Engineer: A phenylalanine sits among the strands that form the site on our target, a TonB C-terminal domain-containing protein. The binder is a nanobody, numbered sequentially along its chain.

Target: MKKYIITFAFLLALSLQAETYKEFLARFIPNKEIALPRAKNPKIRLEKIENEKIENITVIFYKRDGSIEQEITATKATISDLGNGKAELLLFDALIVATDEKGQNRKTTANQMSFKYEYQPVIIH

Starting binder: QVQLVESGGGLVQTGDSLRLSCAASGRSLSGYNMGWFRQAPGKERELVAAIFSYWEMKYYADFAKGRFTISRDNAKNMLYLRMSSLKPEDTAVYYCAAIGTEKTGIFDRYWDYWGQGTQVTVSS

Analyst: Every structure and outcome here is a computed prediction, plausible but unverified by measurement.

Engineer: With R109N in CDR3, would the binder hold the target more firmly?

Analyst: Yes, more firmly, by prediction. Binder R109 forms a salt bridge with target D100 but sits near the positive target R106. Asparagine only grazes R106, and binder Y110 settles against D100. Relief of repulsion may outweigh the lost bridge. The edit is kept.

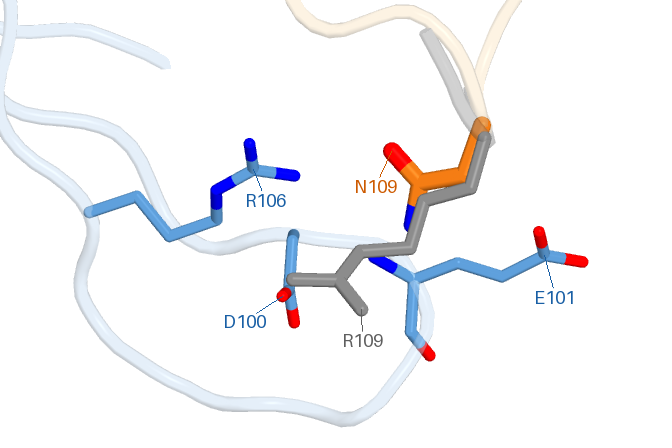
R109N near target D100, E101 and R106, with the old side chain gray, the new one orange and target residues blue. In every panel, a dashed line is a polar contact in that particular model; some don't hold up in repeat predictions, and the text doesn't count them.

Engineer: Would D108E outcompete the running best?

Analyst: Plausibly not; their predicted binding is evenly matched. The longer CDR3 side chain gains a salt bridge to target R106 where aspartate has no stable contact, yet no benefit follows. D108 stays.

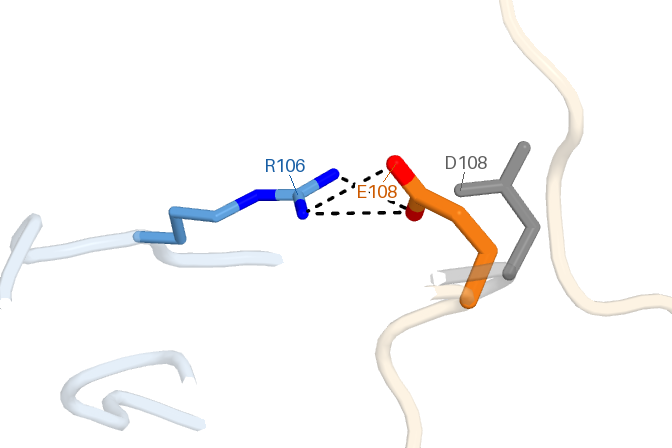
D108E beside target R106.

Engineer: Does K58I+G105T raise, lower or preserve binding?

Analyst: It lowers predicted binding. Binder K58 pairs backbones with target S114, while binder G105 just brushes target E69. The candidate cannot be placed reliably, so contacts cannot apportion blame. Neither edit is kept.

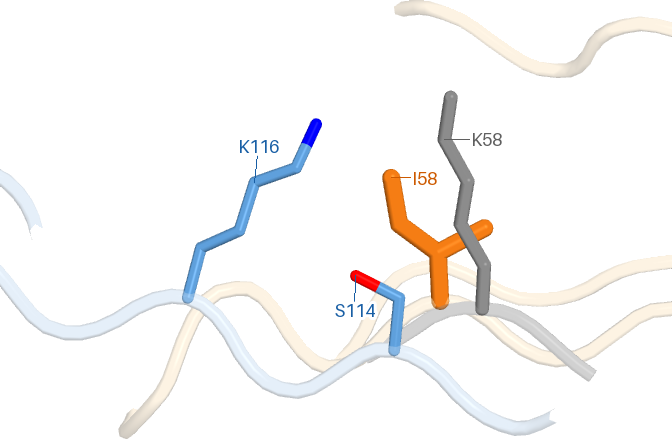
K58I beside target S114 and K116.

Engineer: Does binding survive Y54L intact?

Analyst: Yes, and it is predicted to improve. In CDR2, tyrosine touches target N41 and F61, whereas leucine keeps only F61. A compact hydrophobic group may fit better against that ring. This becomes the running best.

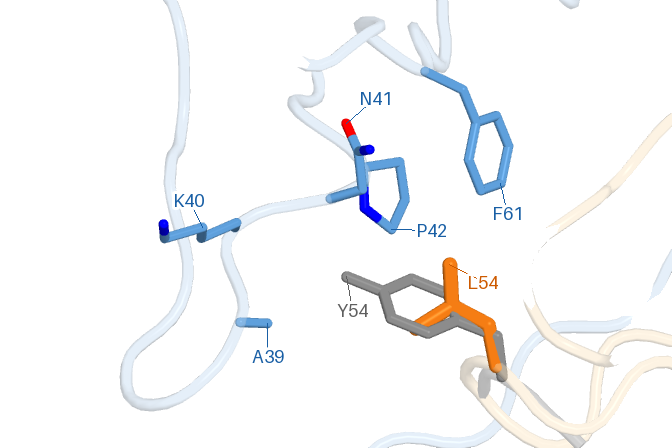
Y54L among target A39, K40, N41, P42 and F61.

Engineer: Tell me what W55G+G105T does to affinity.

Analyst: It sharply lowers predicted affinity, and both edits are dropped. Binder W55, in CDR2, lies against target L36, P42, I44, F115 and Y117, while binder G105 has no lasting partner. Losing the large ring could explain it, but the edits come together and the candidate's placement is uncertain.

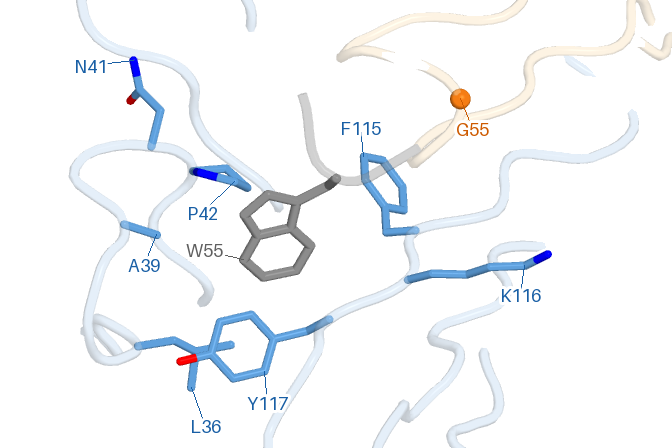
W55G laid onto the earlier design's pose, with target L36, P42, F115 and Y117.

Engineer: Is G105T+N109E neutral for binding?

Analyst: No, it is predicted to be beneficial. Binder E109 forms a salt bridge with target R106, despite the like charge of target D100 nearby. Binder T105 finds no regular partner. The bridge is a plausible cause, though neither edit is isolated. Both carry forward.

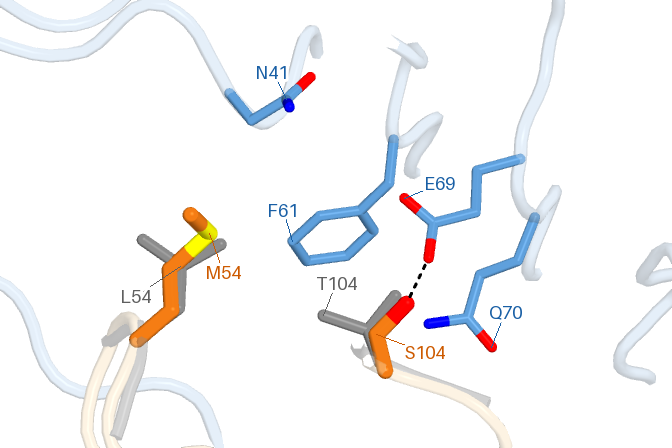
T104S and L54M with target N41, F61, E69 and Q70.

Engineer: One candidate comes just before that pair, built on the running best with only R109N+Y54L. Is L54M+T104S neutral there?

Analyst: No, it is predicted to be detrimental. Binder M54 still rests on target F61, and binder S104, in CDR3, keeps threonine's hydrogen bond to target E69. These contacts do not explain the loss. Neither edit is kept, so G105T+N109E builds on a binder that retains L54 and T104.

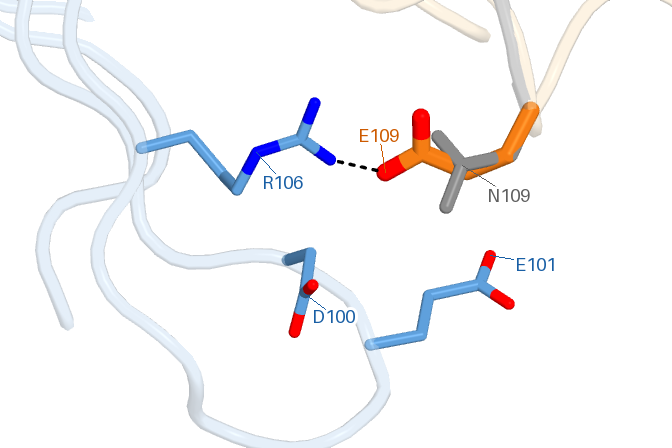
N109E near target D100, E101 and R106.

Engineer: With Y59F+F107Y added to the running best, now R109E+Y54L+G105T, would the binder hold more firmly?

Analyst: No, about as firmly as before, by prediction. Binder F59 keeps its packing against target I96, A110 and M113 but loses the hydrogen bond to target T109's backbone. Binder Y107 trades some packing for hydrogen bonds to target R106 and T108. The effects may cancel or each be small. Neither is kept.

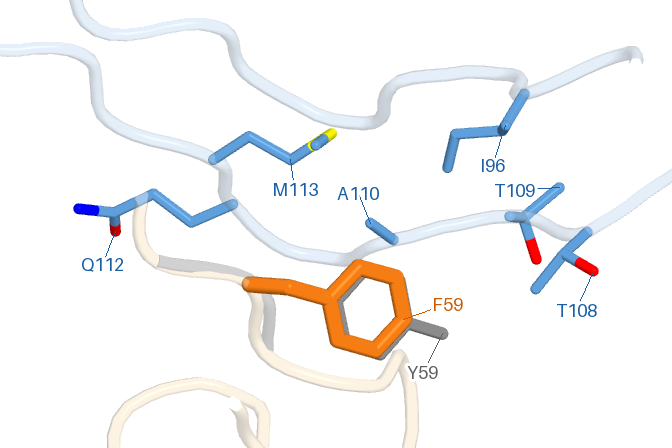
Y59F among target I96, T109, A110 and M113.

Engineer: Would W55G alone outcompete the running best?

Analyst: No, it is expected to lose by a wide margin. Glycine removes the ring that covers target L36, P42, F115 and Y117, and no dependable placement emerges. This isolates binder W55 as important, probably because it buries that hydrophobic patch. W55 stays.

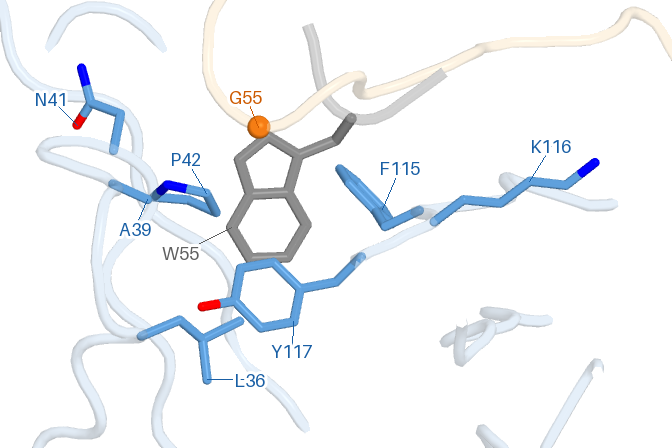
W55G with target L36, P42, F115 and Y117.

Engineer: Does I106F+D108E raise, lower or preserve binding?

Analyst: It raises predicted binding greatly. In CDR3, isoleucine touches target I96 and T108; phenylalanine keeps I96 and reaches target I72 and M113. Binder E108 has no persistent contact. Since D108E alone is neutral in an earlier design, fuller hydrophobic packing by the ring is the likelier cause. Both edits join the running best.

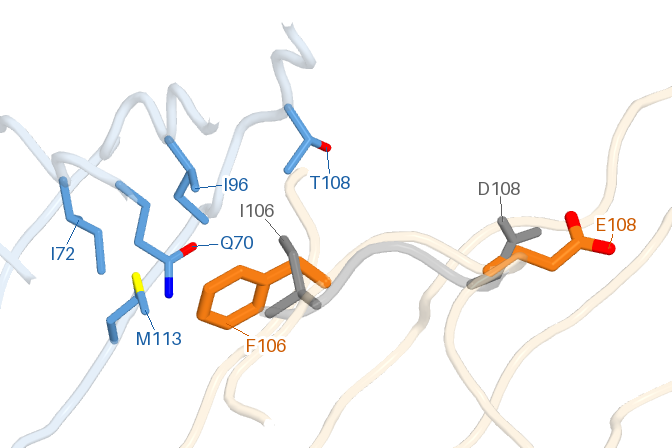
I106F and D108E with target Q70, I72, I96, T108 and M113.

Engineer: Does binding survive L54F+E56T intact?

Analyst: No, modelled binding weakens. Binder F54 adds contact with target N41 and P42, while binder T56 loses glutamate's salt bridge to target K86. Binder W55, Y59 and F106 each lose some packing. Crowding by the ring, the missing charge or both may be responsible. The pair is dropped.

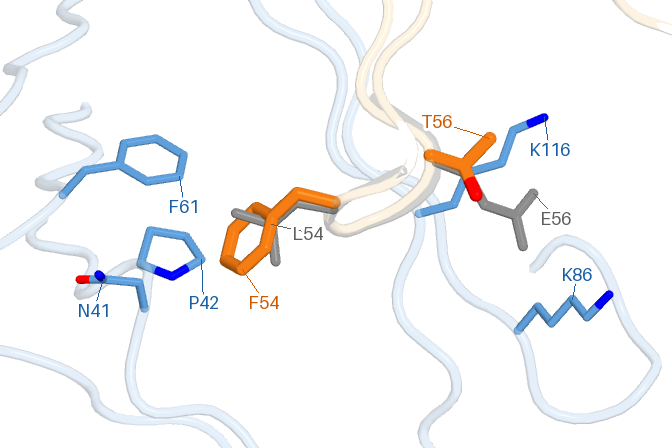
L54F and E56T with target N41, P42, F61, K86 and K116.

Engineer: What does Y110W do to affinity?

Analyst: It leaves predicted affinity about unchanged. This CDR3 position exchanges a hydrogen bond to target D100 for contact with target E101. Y110 stays.

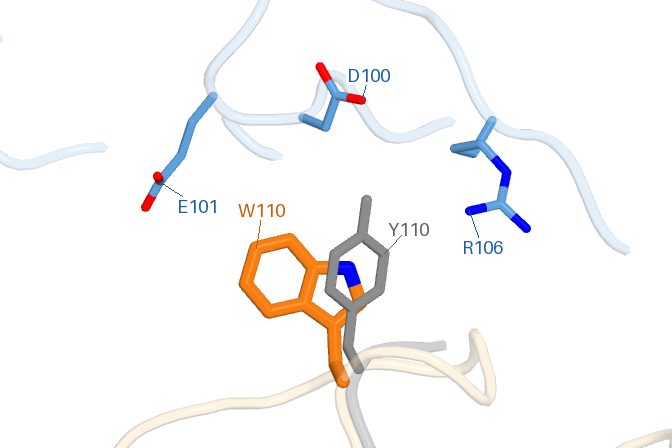
Y110W near target D100, E101 and R106.

Engineer: Is Y110S a neutral edit?

Analyst: Yes, neutral in the predictions. Serine gives up the bond to target D100 without replacing it, suggesting that the bond contributes little. The running best stands.

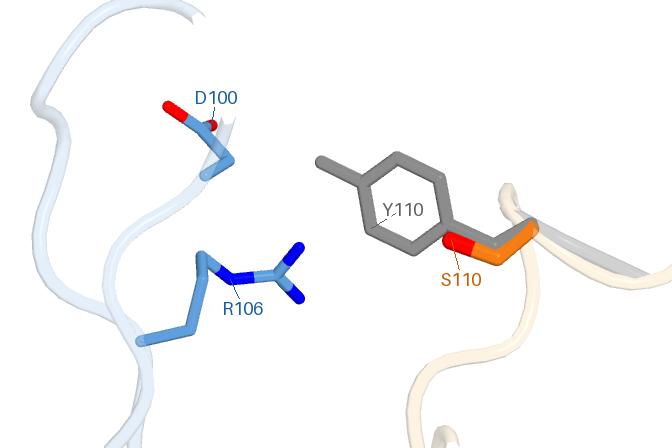
Y110S near target D100 and R106.

Engineer: Would M57L give a firmer hold?

Analyst: No, the expected hold is about the same. In CDR2, methionine nestles against target F61, M113 and F115. Leucine loses F61 but keeps the others, which apparently suffices. M57 stays.

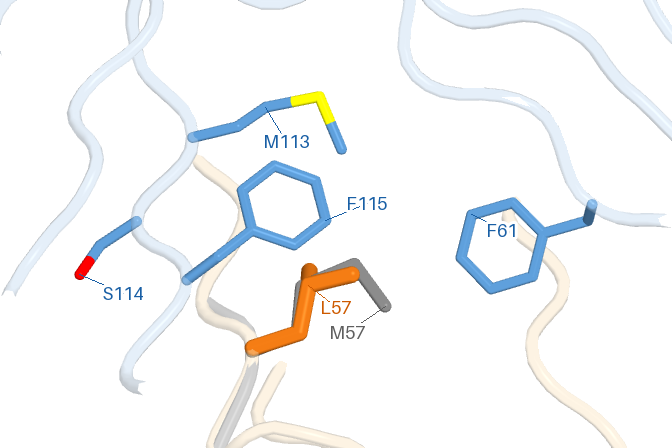
M57L among target F61, M113, S114 and F115.

Engineer: Would M57D outcompete the running best?

Analyst: No, it is predicted to lose heavily. Aspartate leaves target F61 and M113 and forms a salt bridge with target R38. Binder L54 also loses F61, and binder W55 loses target L36 and P42. A charge is costly to bury in a hydrophobic patch, which may drive the rearrangement. The edit is dropped.

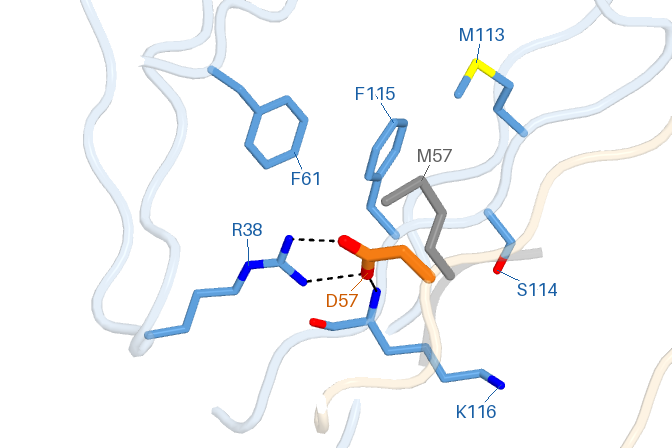
M57D with target R38, F61, M113, F115 and K116.

Engineer: Does K58W raise, lower or preserve binding?

Analyst: It lowers computed binding greatly. Tryptophan keeps the backbone hydrogen bond to target S114 and adds packing against target K116, so the contacts leave the loss unexplained. K58 stays.

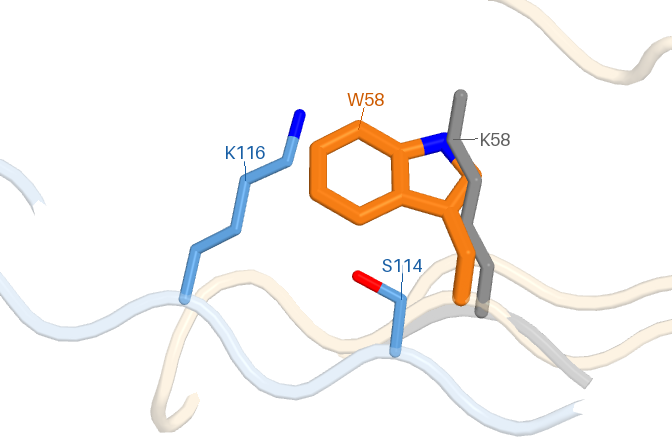
K58W beside target S114 and K116.

Engineer: Which design is best overall?

Analyst: The one carrying Y54L+G105T+I106F+D108E+R109E. Its predicted binding is far better than the starting binder's, and its interface is modelled with confidence.

Final binder: QVQLVESGGGLVQTGDSLRLSCAASGRSLSGYNMGWFRQAPGKERELVAAIFSLWEMKYYADFAKGRFTISRDNAKNMLYLRMSSLKPEDTAVYYCAAIGTEKTTFFEEYWDYWGQGTQVTVSS

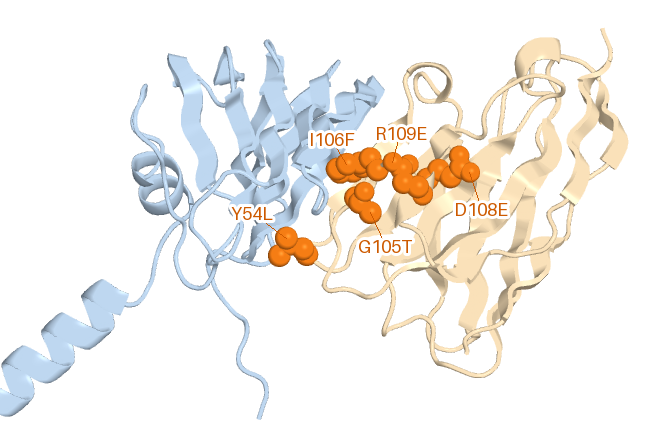
The final complex, with the target pale blue, the binder pale orange and side chains that differ from the start as orange spheres.

Engineer: What does this target want from a binder?

Analyst: The predictions favor backbone pairing flanked by hydrophobic packing. Binder W55, K58 and Y60 hydrogen-bond along the target strand from N111 to K116. The binder's preferred side chains are tryptophan at 55, leucine at 54, methionine or leucine at 57, and probably phenylalanine at 106, facing target I72, I96 and M113. Aromatic rings at binder 59 and 107 extend the packing.

At the edges, the best design sets binder E56 against target K86 and binder E109 against target R106, while binder 108 and 110 tolerate the substitutions tried. The predictions argue against glycine at binder 55, aspartate at 57, tryptophan in place of K58, arginine at 109 and probably aromatic bulk at 54.